# Side chains at the interface: a minibinder for a WYL domain protein

The starting design was a helical, 93-residue minibinder modelled against a WYL domain-containing protein from *Desulfovibrio*.

Target sequence: MEMEEEPFEVSLRFAPEAATYAAERRWSRDQRCEMHDDGSVRLPIRAHNEAECLSWVLGFADRAQALAPDWLRREVKKTVYAMARLCHTPRKPADTAESGGSPAAACSLRLRE

Starting design: SRLLERVERRADRKMAAVAGLEPERRSRSRAGFIFNDLGFRAVRALRRKASAAESRELRRALERFREALERRGGSDFPLFLQQIDYDIERLRQ

Predicted starting complex, target first:
Amino acid sequence: MEMEEEPFEVSLRFAPEAATYAAERRWSRDQRCEMHDDGSVRLPIRAHNEAECLSWVLGFADRAQALAPDWLRREVKKTVYAMARLCHTPRKPADTAESGGSPAAACSLRLRE
Amino acid sequence: SRLLERVERRADRKMAAVAGLEPERRSRSRAGFIFNDLGFRAVRALRRKASAAESRELRRALERFREALERRGGSDFPLFLQQIDYDIERLRQ
Repeated sequence: MEMEEEPFEVSLRFAPEAATYAAERRWSRDQRCEMHDDGSVRLPIRAHNEAECLSWVLGFADRAQALAPDWLRREVKKTVYAMARLCHTPRKPADTAESGGSPAAACSLRLRE
Repeated sequence: SRLLERVERRADRKMAAVAGLEPERRSRSRAGFIFNDLGFRAVRALRRKASAAESRELRRALERFREALERRGGSDFPLFLQQIDYDIERLRQ
């Protein structure tokens, strides 16, 4: 494997329900997981591609929190807000499987905040 | 593999969440969803010492996904490729 880009450190906190995954996967030879009292795990990891890293973090949904670097935190936040806006946008009739009523599934994804 | 197809369908259902991103970022997000889904399955299979058949099925899904990432541009996925190779090796026992 060739790692020609400048690496950067990313820090994530995995929620308790994902802590086993984070702790048992081998991210690097010098991996250090920090177990916390609430069952969460903090994992520092070296990354080599910003877009890959963002896609990786987003793949955990609310089970992982980006702690550093700040640009990653901002990109995750930006994406979450875009998701929230889509949940408040009515689904077009062409995108529904049923025509018997407005697609409640899209509306039901809206969370009360 | 049928497993990879199932994982891909799950990823596609999540794509609405990233509809506002640029096309390249949307495509990378799909890869991230697939990678994380397969990664969870790999850790679970290793933890419970899954059968040879189950391990082989998962390994094949990982191999096909790896091939798809390489066709797309393997230098864009250094972490994913490294971790996929690691998972494949561990699932061989």

The binder rested mainly on its second and fourth helices. Helix 2 laid Phe33, Phe35, Phe40 and Val43 across a target surface that included Tyr21, Trp56, Gly59 and Phe60. Helix 4 hydrogen-bonded to target Glu52 through its backbone and ran along the target loop carrying Arg25, Arg26 and Trp27.

All structures and outcomes here came from computed models of the complex and their scoring, not from measurements. Each trial altered the working design, meaning the best variant up to that point.

## Trial 1: D87Q

Binder Asp87, on helix 4, formed a salt bridge with target Arg25. With glutamine there, the design was predicted to bind worse and could not be placed reliably. The neutral amide was probably a poor substitute for the aspartate's charge pairing.

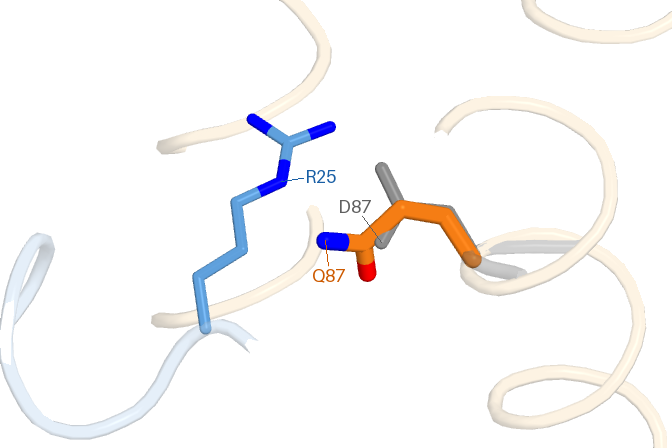
D87Q laid onto the earlier pose near target Arg25, with the old side chain gray, the new one orange and the target's residues blue. In every panel, a dashed line is a polar contact in that particular model; the discussion ignores those that don't recur across predictions.

## Trial 2: G32L

Leucine replaced Gly32 of helix 2, which only grazed target Ser55, Trp56 and Gly59. The modelled interaction got weaker, and no dependable pose emerged. Leucine may have been too bulky for such a close approach.

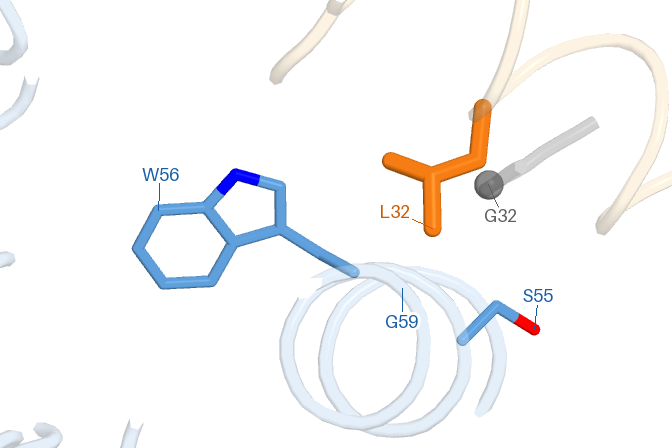
G32L beside target Ser55, Trp56 and Gly59.

## Trial 3: L79E

On helix 4, Leu79 lay against target Trp56 and made a backbone hydrogen bond to target Glu52. Glutamate was inferior by the score and left the pose uncertain. It likely removed hydrophobic packing while bringing two negative charges together.

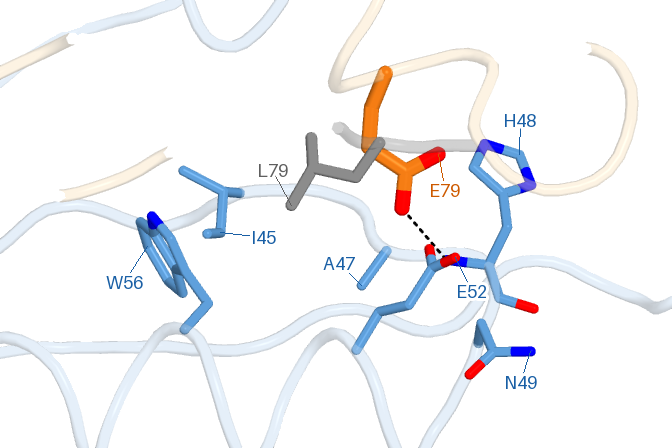
L79E with nearby target residues, including Glu52 and Trp56.

## Trial 4: R47Y

Arg47 of helix 2 touched and hydrogen-bonded to target Thr20 and formed a salt bridge with target Glu24. The tyrosine variant was predicted to bind worse. Its contacts could not be trusted, but losing the positive partner for Glu24 is a plausible cause.

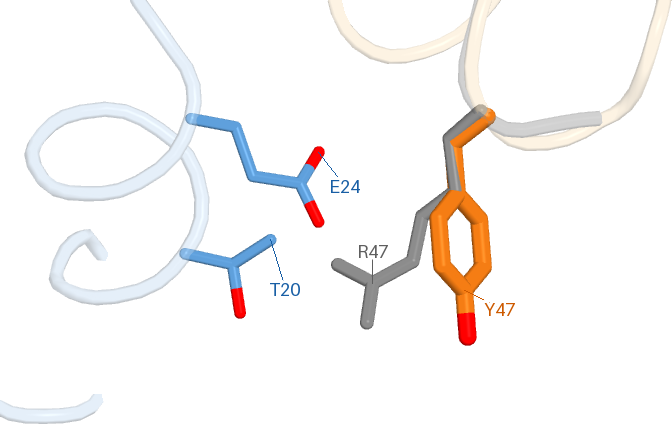
R47Y overlaid on the earlier pose, with target Thr20 and Glu24.

## Trial 5: Q83K

Gln83 of helix 4 hydrogen-bonded to target Arg25 and the backbone of Arg26 and Trp27, and also leaned on Trp27. Lysine weakened the modelled interaction, leaving no clear placement. It cannot both donate and accept hydrogen bonds as an amide does, and the arginines may have repelled it.

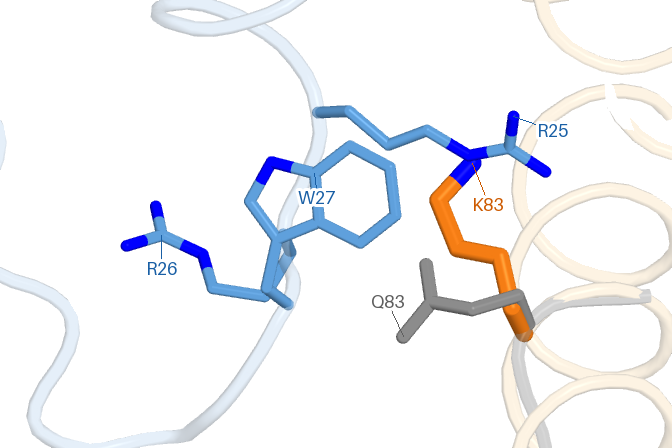
Q83K overlaid on the earlier pose, with target Arg25, Arg26 and Trp27.

## Trial 6: R28D

On helix 2, Arg28 hydrogen-bonded to target Asn49, touched Ala51 and made a backbone hydrogen bond to Ser55. Aspartate scored about the same and was not kept. Only the Ser55 bond survived at this position, but new backbone bonds from binder Gly32 and Gly39 to the target may have compensated.

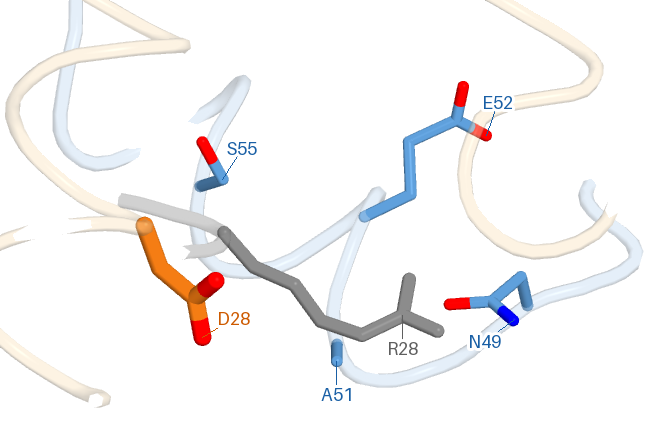
R28D among target Asn49, Ala51, Glu52 and Ser55.

## Trial 7: F33K

This mutation put lysine in place of Phe33, which sat against target Gly59 from helix 2. The variant was inferior by the score, with no reliable pose. Glycine leaves the backbone exposed, and a flat ring probably covered it better than a flexible, charged chain.

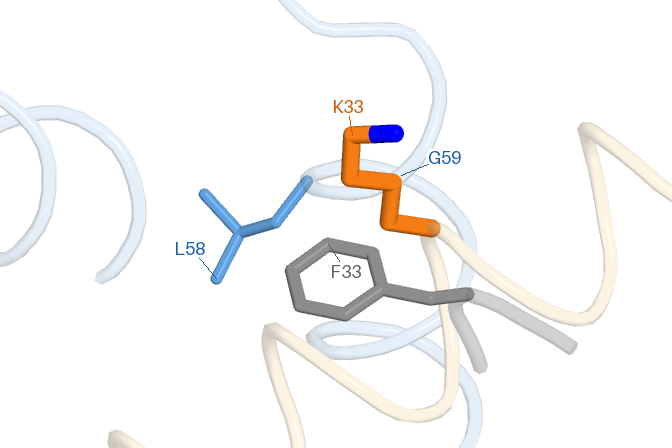
F33K next to target Leu58 and Gly59.

## Trial 8: D87E

Glutamate lengthened binder Asp87, the partner of target Arg25, by one carbon while keeping its charge. Predicted binding got worse, and the complex was poorly defined. Charge alone was apparently insufficient, suggesting that reach also mattered.

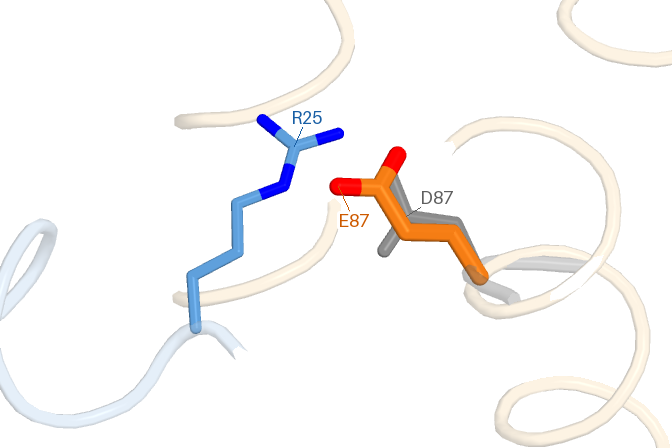
D87E overlaid on the earlier pose, with target Arg25.

## Trial 9: V43Y

Val43 of helix 2 nestled against target Tyr21, Glu24 and Arg25. Tyrosine left the modelled interaction essentially unchanged, so valine stayed. The ring met target Thr20 and Tyr21, while some contacts elsewhere disappeared, in what looked like an even trade.

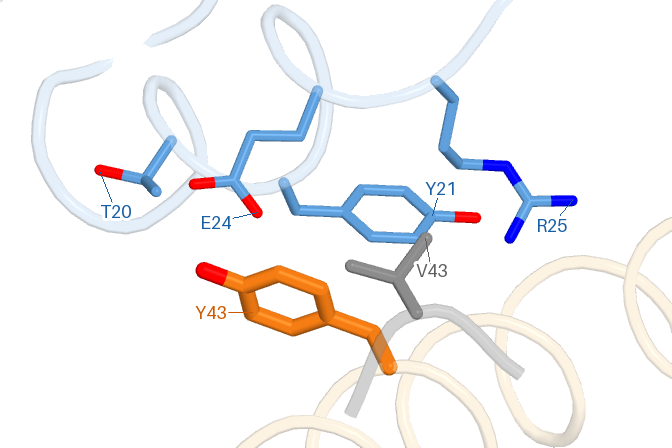
V43Y with target Thr20, Tyr21, Glu24 and Arg25.

## Trial 10: P78N

Pro78 of helix 4 fitted against target His48, Asn49 and Glu52. With asparagine, the design was predicted to bind worse, and its position was uncertain. Proline's rigid ring may have supplied both a packing surface and the right backbone shape.

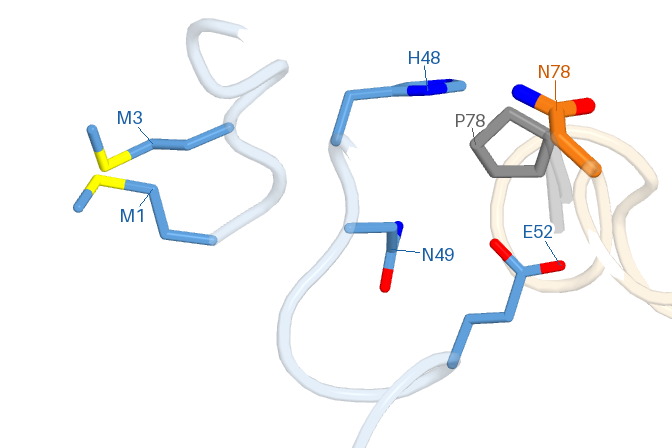
P78N with nearby target residues, including His48, Asn49 and Glu52.

## Trial 11: D87P

Binder Asp87, paired with target Arg25, became proline. The modelled interaction weakened, and no convincing pose was found. Proline cannot form the salt bridge and, lacking a backbone NH, may also have distorted helix 4.

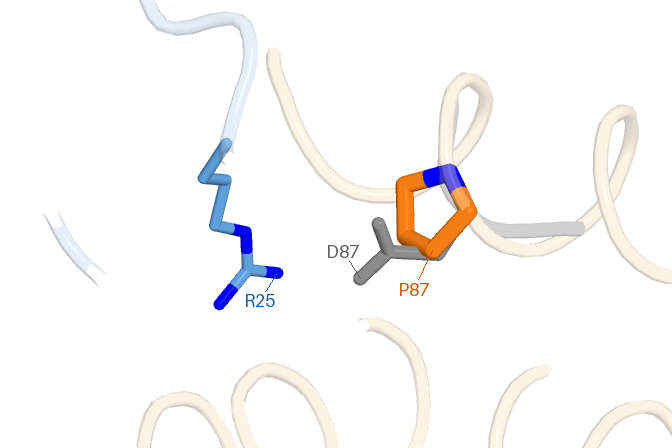
D87P overlaid on the earlier pose, with target Arg25.

## Trial 12: D87N

Asparagine offered target Arg25 a neutral group of nearly the same shape as binder Asp87. It was inferior by the score and gave no trustworthy placement. Together with the glutamate result, this suggested that the position needed both short reach and negative charge.

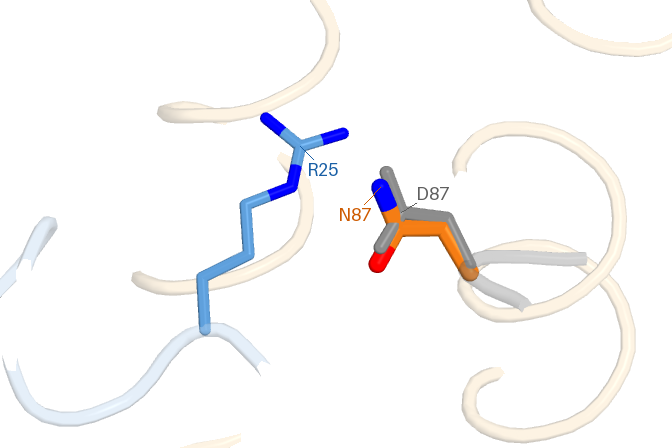
D87N overlaid on the earlier pose, with target Arg25.

## Trial 13: N36W

Asn36 of helix 2 hydrogen-bonded to the backbone of target Trp56 and touched Gly59 and Phe60. The tryptophan variant was predicted to bind about equally well and was not carried forward. The pose shifted, with the indole contacting target Phe14, Tyr21, Gly59 and Phe60. Broader packing perhaps balanced the lost hydrogen bond.

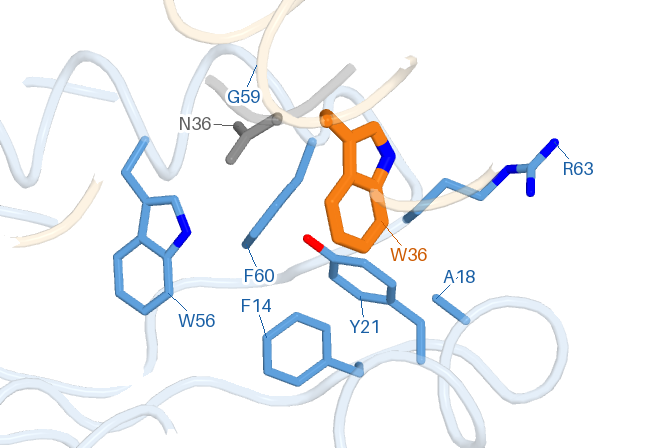
N36W amid target residues including Phe14, Tyr21, Trp56, Gly59 and Phe60.

## Trial 14: F35R

Phe35 of helix 2 rested against target Arg25 and Trp56. Arginine made the modelled interaction weaker and the pose unreliable. It probably gave up aromatic packing and set a positive charge beside the target's own.

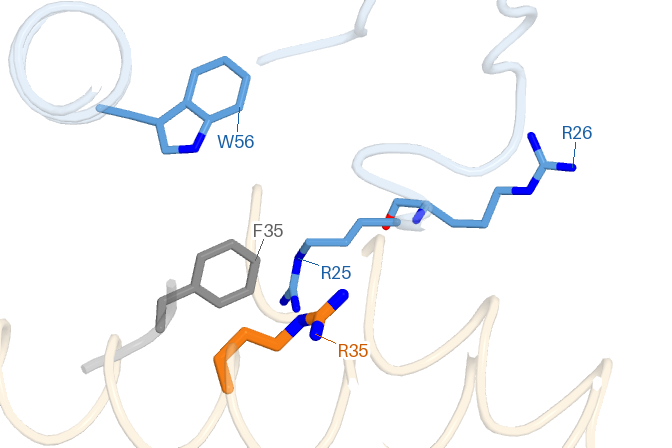
F35R beside target Arg25, Arg26 and Trp56.

## Trial 15: R90D

This mutation reversed the charge of Arg90 on helix 4, which only brushed target Glu24. The variant was predicted to bind far better and became the working design.

Asp90 formed a salt bridge with target Arg26, so attraction probably replaced repulsion beside the target's basic loop. Elsewhere, binder Tyr86 gained contact with target Trp27, binder Arg25 traded its salt bridge with target Glu75 for a hydrogen bond to Thr79, and binder Phe40 lost touch with target Phe60.

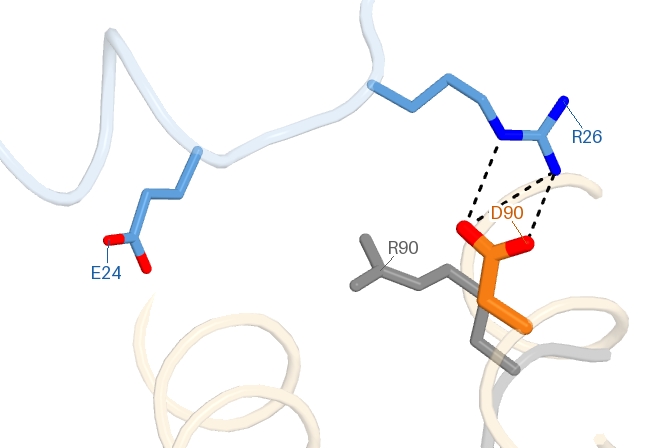
R90D with target Glu24 and Arg26.

## Trial 16: S29L

Leucine replaced Ser29 of helix 2, which had only marginal contact with target Ser55. The result was superior by the score, and S29L joined R90D in the working design. Leu29 reached target Leu58, and binder Phe40 regained target Phe60. Burying more hydrophobic surface likely explained the gain.

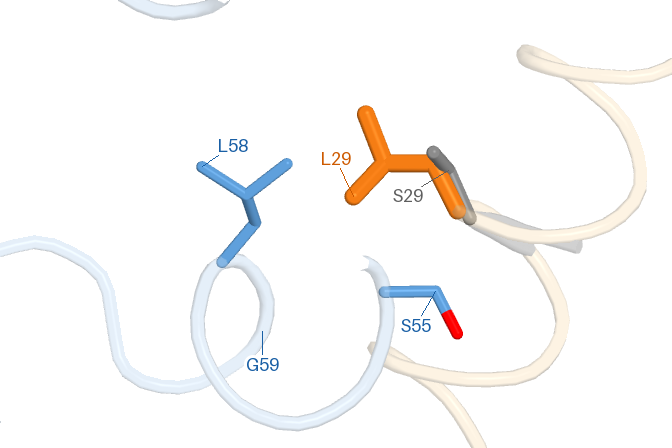
S29L near target Ser55, Leu58 and Gly59.

## Trial 17: D87Y

Binder Asp87 still formed its salt bridge with target Arg25 when it was changed to tyrosine. The modelled interaction got far weaker, so aspartate stayed. Tyr87 hydrogen-bonded to target Tyr21 and Arg25 and lay against the latter, but these contacts apparently could not replace a compact charge pair.

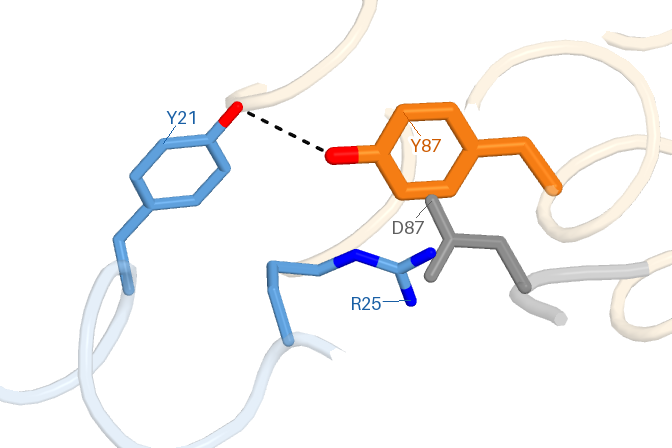
D87Y beside target Tyr21 and Arg25.

## Trial 18: G32A

Alanine added a methyl group to binder Gly32, which scarcely reached target Ser55 and Gly59. The design was predicted to bind better, and the mutation was kept. Binder Ala32 and Leu29 both now pressed against target Ser55. The methyl plausibly filled a gap too small for leucine, and alanine also favors a helix more than glycine does.

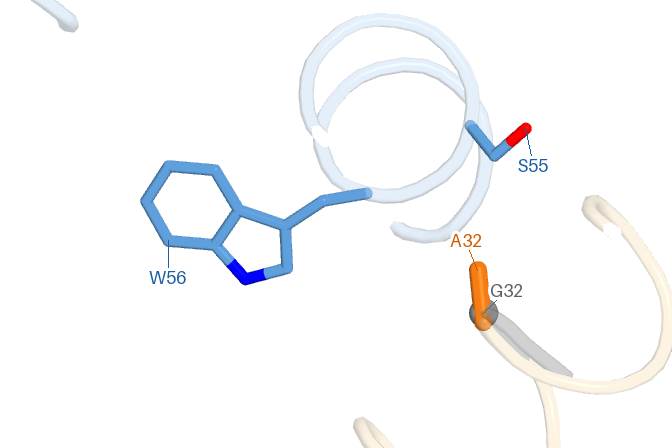
G32A next to target Ser55 and Trp56.

## What this target wants from a binder

The best design combined R90D+S29L+G32A and was predicted to bind far better than the start.

Final design: SRLLERVERRADRKMAAVAGLEPERRSRLRAAFIFNDLGFRAVRALRRKASAAESRELRRALERFREALERRGGSDFPLFLQQIDYDIEDLRQ

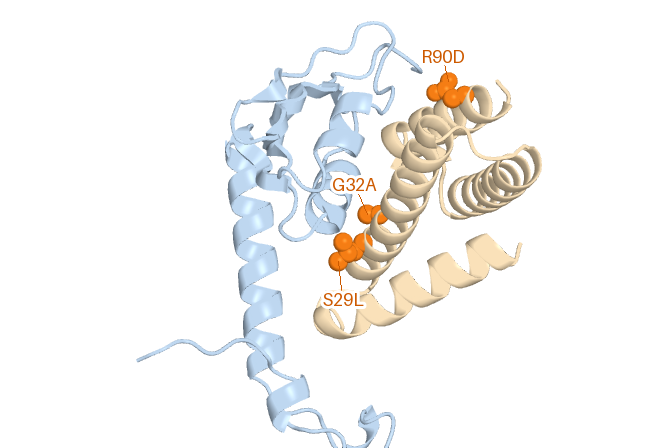
The final complex, with the target pale blue, the binder pale orange and side chains that differ from the start as orange spheres.

On binder helix 4, the predictions favored short acidic side chains facing the target's basic loop: Asp87 for Arg25 and Asp90 for Arg26. Every replacement tried at binder position 87 scored worse, even glutamate. The models also preferred Gln83 for hydrogen bonding to that loop's backbone, and nonpolar Pro78 and Leu79 beside target Glu52 and Trp56.

On helix 2, they favored hydrophobic side chains sized to the space: Leu29 against target Leu58, a small Ala32 against target Ser55, and aromatic Phe33 and Phe35 over target Gly59 and Trp56. Binder Arg47 supplied a positive partner for target Glu24. Binder positions 28, 36 and 43 each tolerated a very different residue, with no clear predicted gain.

The predictions argued against putting charges at the binder's hydrophobic positions 33, 35 and 79, a bulky residue at 32, or positive side chains near target Arg25 and Arg26.